Client: The target is a Saccharomycetaceae tRNA-splicing endonuclease subunit Sen15 domain-containing protein: MPIDGDAGSIVTLVRNNLAHYQLWADVVISDRTMAWRDQTLCLITGRPTQKLSHDDEDEIATEYVLPVEMSQYKGGYVTLECLDKVFDQLCPTTAKRLTLAIVNDDGTVAFYFVYKGLHKPKRN

The starting nanobody, numbered sequentially along its chain, is: QVQLVESGGGLVQAGGSLRLSCAASGRTFSINSMGWFRRAPGKEREFVATILLGGGLTFYTDSVKGRFTISRDHAKNTVSLQMNSLRPEDTAVYYCAALRAGGIRFFDDDYSYWGQGTRVTVSA

In silico complex, binder last:
């Protein structure tokens, strides 16, 4: 899906990175979607070949990956509210985190964990 | 351990700017990110901005996006918060915080180290 400036082309790029470079199992572009501002977001799911964090359980769990262009990140599309809504609408309630996949202009991908929890005015 | 010292708070008119700074000292190699929280009178402490020290990735609460910019001085483990277009509702004590844990986290209970805070007052 080579559509520049929309999530389709970066979604395929990240899916292929996870499946063919990172060698994750069961890599799937989810058919669940969420509107955010002027774009439609979806997740990629899959199972890594080994623990991604020292603190993870030994059993490999499904990870939830949100692909984002560097330009979208720099343009301010990925906010706290955006991430909260992604957790609420696109992830199971049991998911403890999602993986933000930021696609650079040269096609390289950087991955970051984002942990579920913070909602504005959460503390009392 | 790690010590955090904020500076740059003060009184400014609405529409004005301030730049906060936070210097980290001690075992700073154990810190994965630094950020800013604020507490307005009578309110809970809330997330404002964070920057990952390993990659420079930044995140903002929605109400400050486009007005505030978090940045770091790579050589000095110092982060700054440039606050532009200030509003009376930005009036708060601003706290620098540092995170040992990996990943991106927005909840103040996740943060390990805290500064004493610096007061920002925005007059109408």
């Amino acid at each position: 899906m080579p559509i520049d400036g929309d999530a389709g082309s970066i979604v395929t790029l990240v899916r292929n990175n996870l499946a063919h470079y990172q060698l994750w199992a069961d890599v799937v572009i989810s058919d669940r979607t969420m509107a955010w501002r002027d774009q439609t977001l979806c997740l990629i799911t899959g199972r890594p070949t080994q623990k991604l964090s020292h603190d993870d359980e030994d059993e490999i769990a499904t990870e939830y990956v949100l692909p984002v262009e560097m330009s979208q990140y720099k343009g301010g599309y990925v906010t706290l509210e955006c991430l909260d809504k992604v957790f609420d609408q696109l992830c199971p309630t049991t998911a403890k985190r999602l993986t933000l996949a930021i696609v650079n202009d040269d096609g390289t991908v950087a991955f970051y964990f984002v942990y579920k929890g913070l909602h504005k005015p959460k503390r009392n | 351990q790690v010590q955090l010292v904020e500076s740059g708070g003060g009184l400014v008119q609405a529409g004005g700017s301030l730049r906060l700074s936070c210097a980290a000292s001690g075992r700073t190699f154990s810190i994965n990110s630094m950020g800013w929280f604020r507490r307005a009178p009578g309110k809970e402490r809330e997330f404002v901005a964070t920057i990952l020290l390993g990659g420079g990735l930044t995140f903002y609460t929605d109400s400050v996006k486009g007005r505030f910019t978090i940045s770091r001085d790579h050589a000095k483990n110092t982060v700054s918060l440039q606050m532009n277009s200030l509003r009376p509702e930005d009036t708060a004590v601003y706290y620098c915080a540092a995170l040992r844990a990996g990943g991106i986290r927005f909840f103040d209970d996740d943060y390990s180290y805290w500064g004493q805070g610096t007061r920002v007052t925005v007059s109408a």

Consultant: All structures and binding changes here are predictions, not measurements.

Client: The first step mutates binder Gly55, a CDR2 residue with no steady target contact. Is binding gained or reduced with p.Gly55Pro?

Consultant: Gained, by prediction, so the mutation is kept. Pro55 rests against target Tyr112, probably adding nonpolar contact while stiffening the loop, although binder Phe59 loses target Leu83.

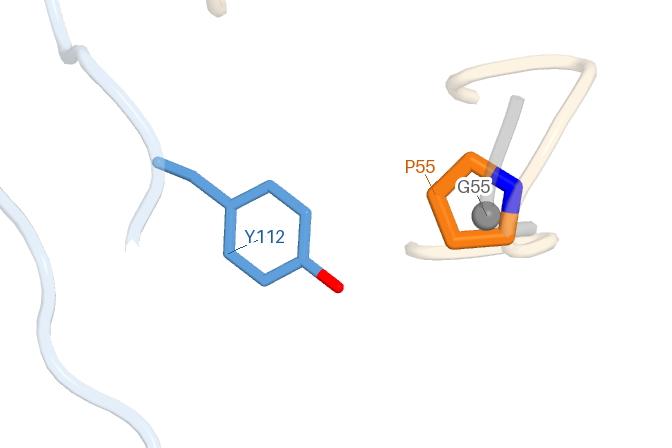
The p.Gly55Pro site, with the old residue gray, the new one orange and target Tyr112 blue. Throughout, dashed lines are the polar contacts of just the one model drawn; the discussion ignores those that don't recur across predictions.

Client: Binder Leu57 in CDR2 nestles against target Tyr73, Ile102 and Tyr112. How does p.Leu57Phe look for binding?

Consultant: Poor; predicted binding deteriorates, so leucine stays. Phenylalanine keeps those partners and adds target Met70, but its larger, flat ring may fit less comfortably.

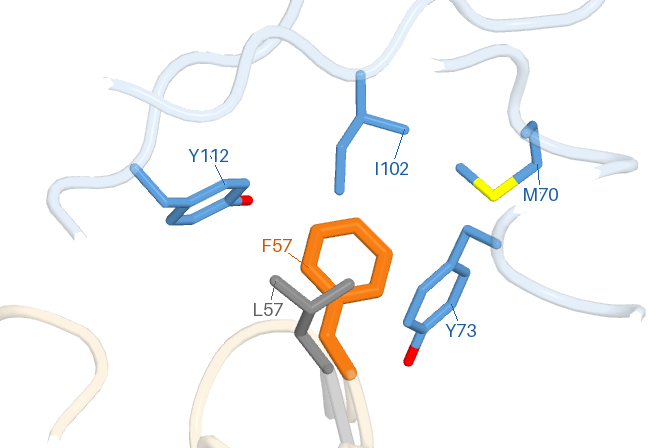
The p.Leu57Phe site with target Met70, Tyr73, Ile102 and Tyr112.

Client: Binder Ser112 in CDR3 grazes target Arg123. Is p.Ser112Asp beneficial, detrimental or neutral?

Consultant: Neutral in the model, and not adopted. Aspartate could in principle pair with arginine, but it makes no stable target contact.

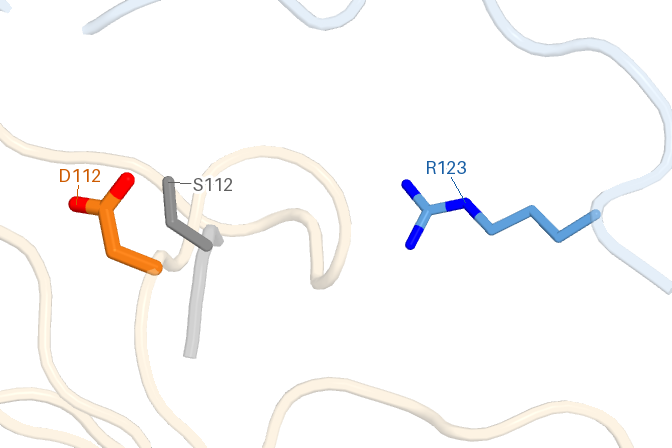
The p.Ser112Asp site with target Arg123.

Client: Binder Asp110 in CDR3 only brushes target Lys120. Does p.Asp110Ile leave binding intact?

Consultant: No, it severely impairs predicted binding and is dropped. No reliable bound arrangement emerges. So faint a contact hardly explains this; perhaps aspartate supports the loop's shape.

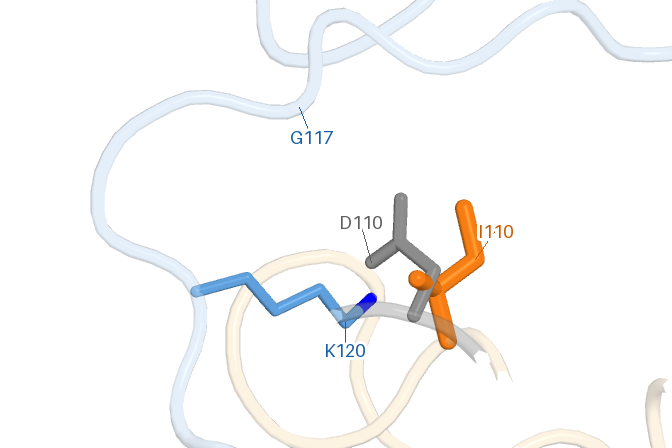
The p.Asp110Ile variant overlaid on the earlier pose, with target Gly117 and Lys120.

Client: Next door, binder Tyr111 lightly touches target Arg123. Does the p.Tyr111Arg variant bind less or more avidly than the best design so far?

Consultant: Far less avidly, by prediction, so tyrosine stays. The binder's placement becomes uncertain. Losing an aromatic support for CDR3, or bringing positive charges together, could be responsible.

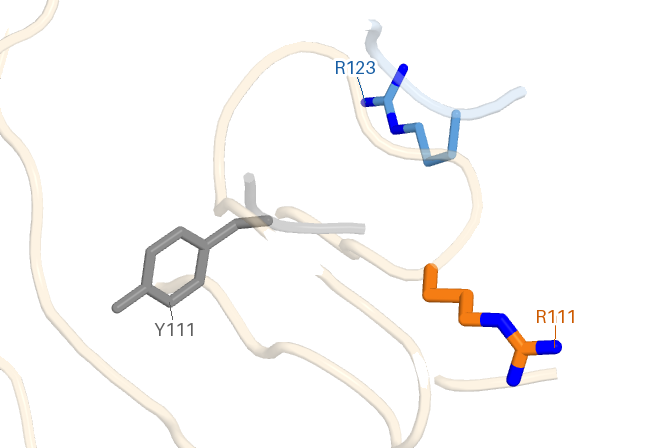
The p.Tyr111Arg variant overlaid on the earlier pose, with target Arg123.

Client: Binder Phe106 in CDR3 lies against the target's helical Leu80 and Leu83. Is binding gained or reduced with p.Phe106Tyr?

Consultant: Greatly reduced in the model, with no dependable pose, so phenylalanine stays. Tyrosine adds only a hydroxyl, which may be costly to bury against these leucines.

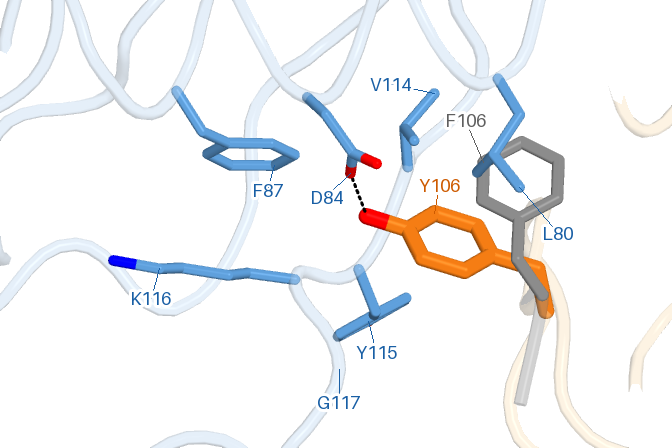
The p.Phe106Tyr site with target residues including Leu80, Asp84, Phe87 and Val114.

Client: Binder Gly102 in CDR3 skims target Tyr115. How does p.Gly102Val look?

Consultant: Unremarkable, with predicted binding about unchanged, so glycine remains. Valine also just skims that tyrosine, suggesting room for a side chain but little to grip.

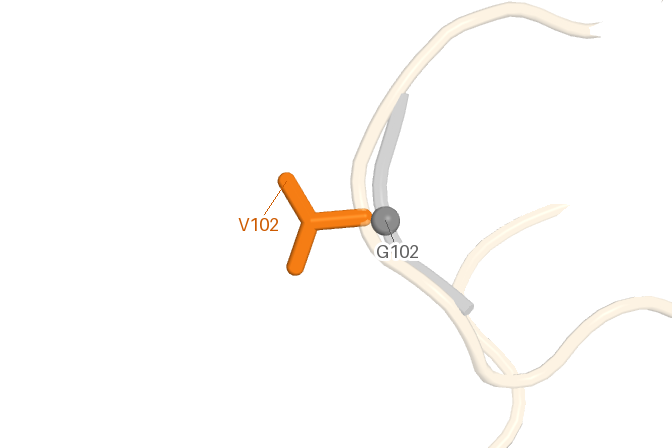
A close-up of p.Gly102Val, with no target residue near enough to draw.

Client: Binder Arg105 in CDR3 leans on target Tyr115. Which label fits p.Arg105Trp: beneficial, detrimental or neutral?

Consultant: Strongly detrimental, as computed, and discarded. The complex cannot be modelled with confidence. A rigid indole may not fit where arginine's long, flexible chain lies against the ring.

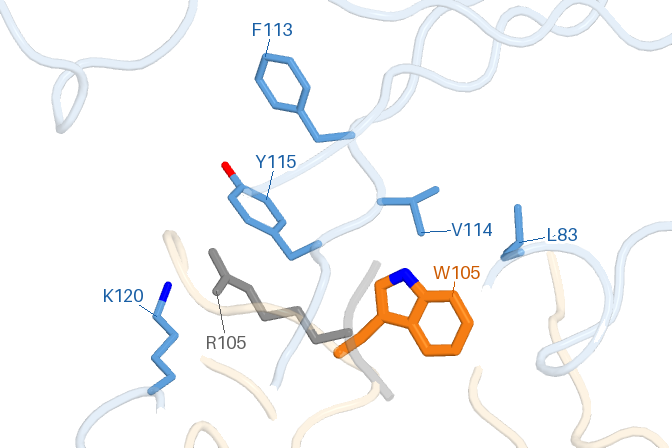
The p.Arg105Trp variant overlaid on the earlier pose, with target Leu83, Phe113, Val114, Tyr115 and Lys120.

Client: Binder Thr58 in CDR2 hydrogen-bonds to target Tyr73 through both backbone and side chain. Does p.Thr58Pro leave binding intact?

Consultant: Yes, and predicted binding improves, so Pro58 joins Pro55. Only the backbone bond remains. Binder Phe59 trades target Leu100 for Thr79, Leu80 and Leu83, while binder Tyr60 loses its backbone bond with target Leu80, and binder Phe106 leaves target Leu83. Proline may hold CDR2 in a favorable shape.

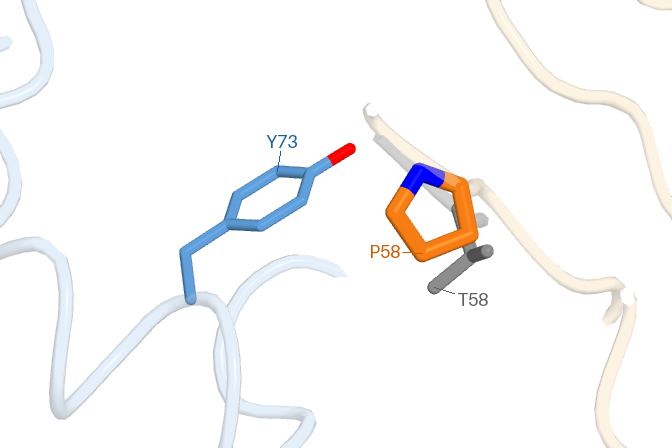
The p.Thr58Pro site with target Tyr73.

Client: Binder Pro58 now makes that backbone bond to target Tyr73. Does the p.Pro58Trp variant bind less or more avidly?

Consultant: Less avidly in the model, so proline stays. Tryptophan keeps the bond and presses against target Tyr73 and Lys74, while binder Phe59 shifts from target Thr79 and Leu80 to Tyr73 and Leu100. The added surface apparently cannot replace proline's restraint.

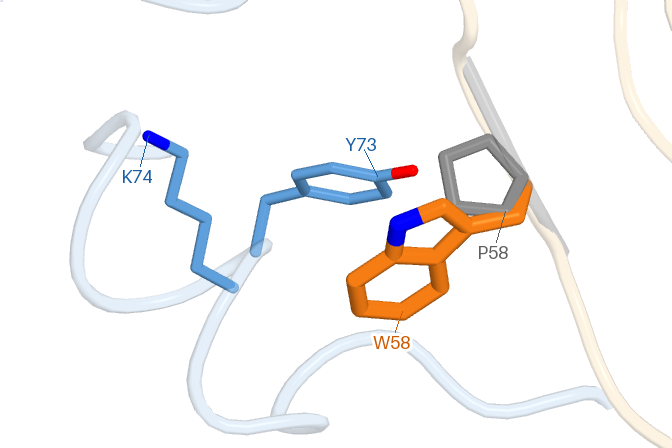
The p.Pro58Trp site with target Tyr73 and Lys74.

Client: Binder Gly103 in CDR3 makes glancing contact with target Phe113 and Tyr115. Is binding gained or reduced with p.Gly103Trp?

Consultant: Sharply reduced, by prediction, with no trustworthy pose, so glycine stays. Neighboring binder Ile104 pairs its backbone with those same target residues, and bulk here may disrupt that pairing.

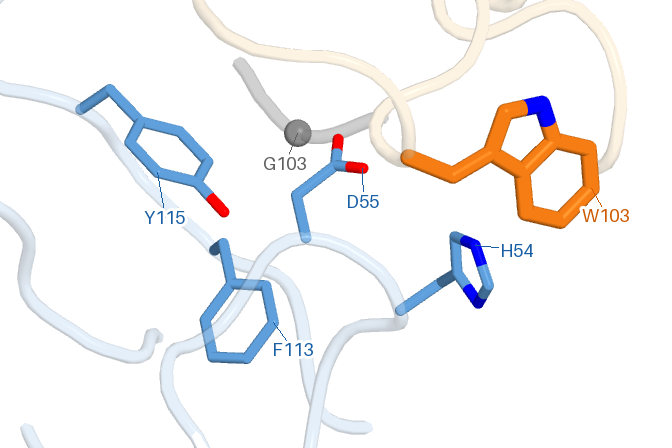
The p.Gly103Trp variant overlaid on the earlier pose, with target His54, Asp55, Phe113 and Tyr115.

Client: Binder Phe59 in CDR2 contacts target Val78, Thr79, Leu80 and Leu83. How does p.Phe59Leu look?

Consultant: Very promising: predicted binding improves greatly, and the mutation is carried forward. Leu59 keeps all those partners except target Leu80, which now meets binder Phe47 and regains its backbone bond with binder Tyr60. Binder Glu44 also reaches target Lys122, though binder Asp62 loses its bond to target Leu80. The smaller side chain probably lets the framework settle closer.

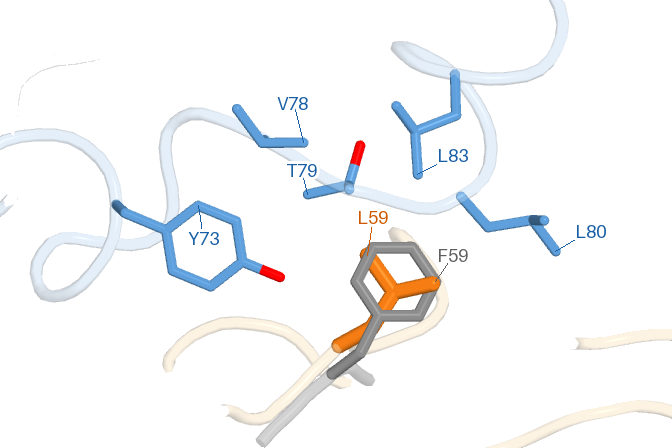
The p.Phe59Leu site with target Tyr73, Val78, Thr79, Leu80 and Leu83.

Client: In this design, binder Gly103 still grazes target Phe113 and Tyr115. Would you call p.Gly103Phe beneficial, detrimental or neutral?

Consultant: Highly detrimental to predicted binding, and not kept. As with tryptophan, no convincing complex forms, possibly because the ring crowds the target's strand.

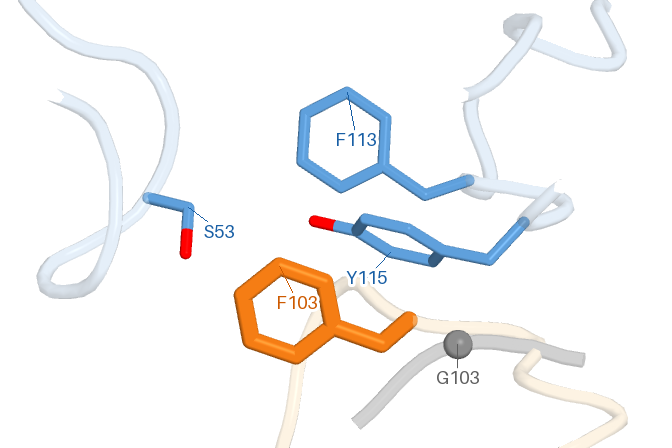
The p.Gly103Phe site with target Ser53, Phe113 and Tyr115.

Client: At this step, binder Phe106 rests only on target Leu80. Does p.Phe106Thr leave binding intact?

Consultant: Yes, essentially untouched in the model, so phenylalanine remains. Threonine keeps that contact, while target Lys120 gains packing from binder Phe107 and a salt bridge with binder Asp108. The ring seems dispensable. Threonine also has a hydroxyl, so tyrosine's trouble, in an earlier design, may lie in how far its hydroxyl projects.

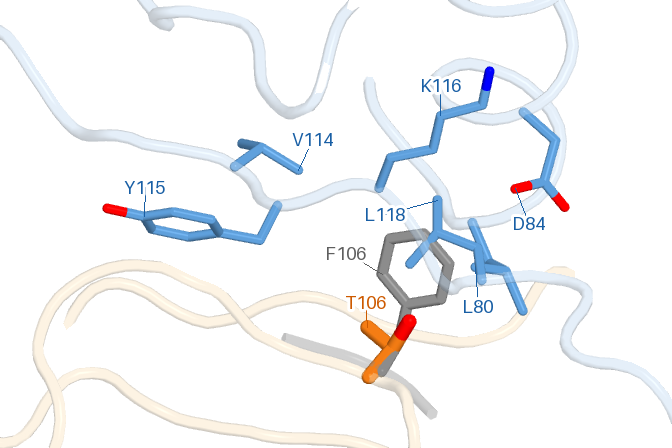
The p.Phe106Thr site with target residues including Leu80, Asp84 and Val114.

Client: Back at binder Gly103, lightly touching target Phe113 and Tyr115, does p.Gly103Tyr make the nanobody bind less or more avidly than the best design so far?

Consultant: Far less avidly, as computed, so glycine is retained. The pose is again unresolved. Every aromatic tried here fares alike, suggesting too little space or a backbone shape that needs glycine.

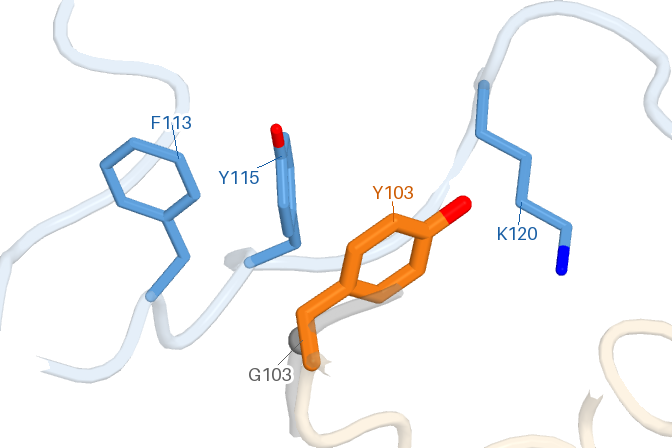
The p.Gly103Tyr site with target Phe113, Tyr115 and Lys120.

Client: Binder Pro58 still bonds to target Tyr73 through its backbone. Is binding gained or reduced with p.Pro58Asn?

Consultant: Reduced, by prediction, so proline stays. The bond survives, but binder Glu44 loses target Lys122. Asparagine's freer backbone may position this segment less firmly.

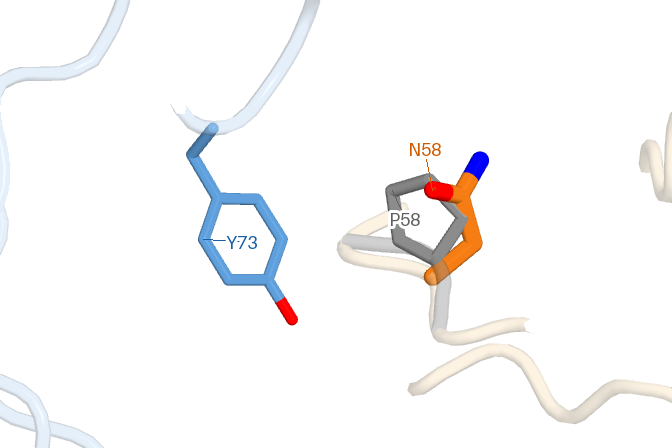
The p.Pro58Asn site with target Tyr73.

Client: Binder Arg105 lies against target Tyr115. How does p.Arg105Asn look?

Consultant: Very poor; modelled binding deteriorates sharply, with no reliable placement, so arginine stays. Asparagine may be too short to reach the ring. Since tryptophan also fares badly, flexible length, positive charge or both probably matter.

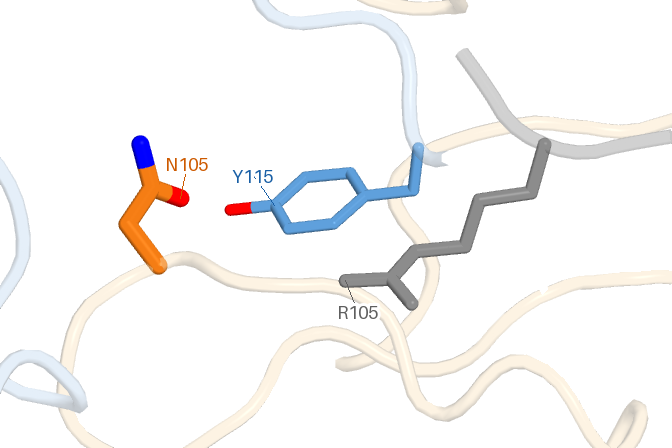
The p.Arg105Asn variant overlaid on the earlier pose, with target Tyr115.

Client: Consider binder Pro58 and its backbone bond to target Tyr73 again. Choose one label for p.Pro58Tyr: beneficial, detrimental or neutral.

Consultant: Detrimental in the model, and not adopted. Tyrosine keeps the bond and adds another to the backbone of target Lys74. Proline's backbone restraint again seems worth more than extra contacts.

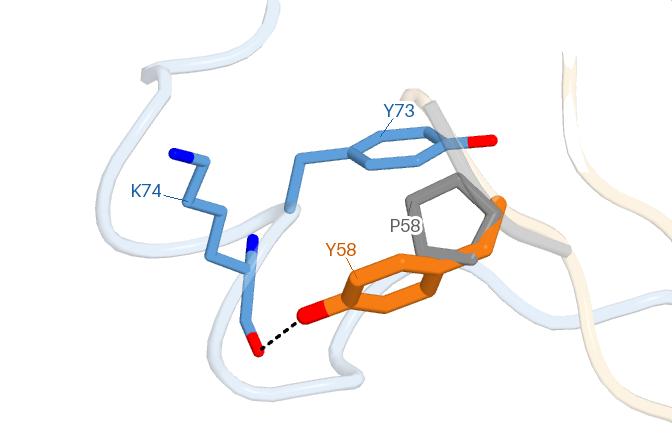
The p.Pro58Tyr site with target Tyr73 and Lys74.

Client: Which design ranks highest overall?

Consultant: The one carrying p.Gly55Pro + p.Thr58Pro + p.Phe59Leu. It has a confidently modelled interface and is predicted to bind far better than the start: QVQLVESGGGLVQAGGSLRLSCAASGRTFSINSMGWFRRAPGKEREFVATILLGPGLPLYTDSVKGRFTISRDHAKNTVSLQMNSLRPEDTAVYYCAALRAGGIRFFDDDYSYWGQGTRVTVSA

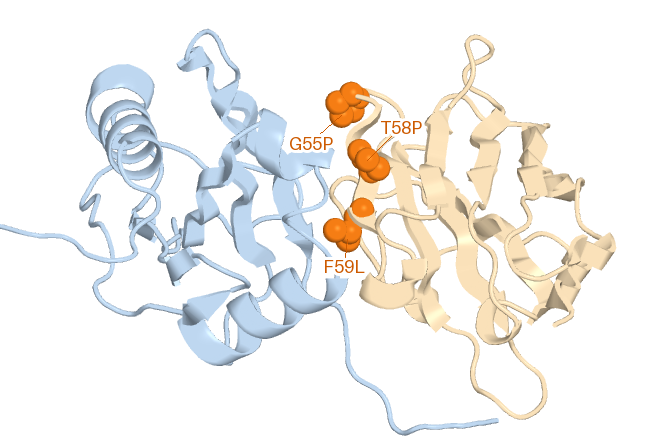
The whole final complex, with the target pale blue, the binder pale orange and the side chains of binder Pro55, Pro58 and Leu59 as orange spheres.

Client: What does this target want from a binder?

Consultant: The predictions favor a restrained, aliphatic CDR2. Binder Leu52, Pro55 and Leu57 cover target Tyr112, with Leu57 also meeting target Tyr73 and Ile102. Binder Pro58 presents its backbone to target Tyr73, and binder Leu59 fits against target Val78, Thr79 and Leu83. Framework residues Phe47, Tyr60 and Asp62 engage the target from Thr79 to Glu81.

In CDR3, they favor Gly103 beside Ile104's backbone pairing with target Phe113 and Tyr115, and a long, flexible Arg105 against target Tyr115. Binder position 106 accepts phenylalanine or threonine, binder Phe107 covers target Gly117 to His119, and binder Asp109 forms a salt bridge with target Lys120.

They disfavor aromatics at binder positions 57, 58, 59 and 103, tryptophan or asparagine at 105, and tyrosine at 106. They also favor keeping binder Asp110 and Tyr111, however little these touch the target.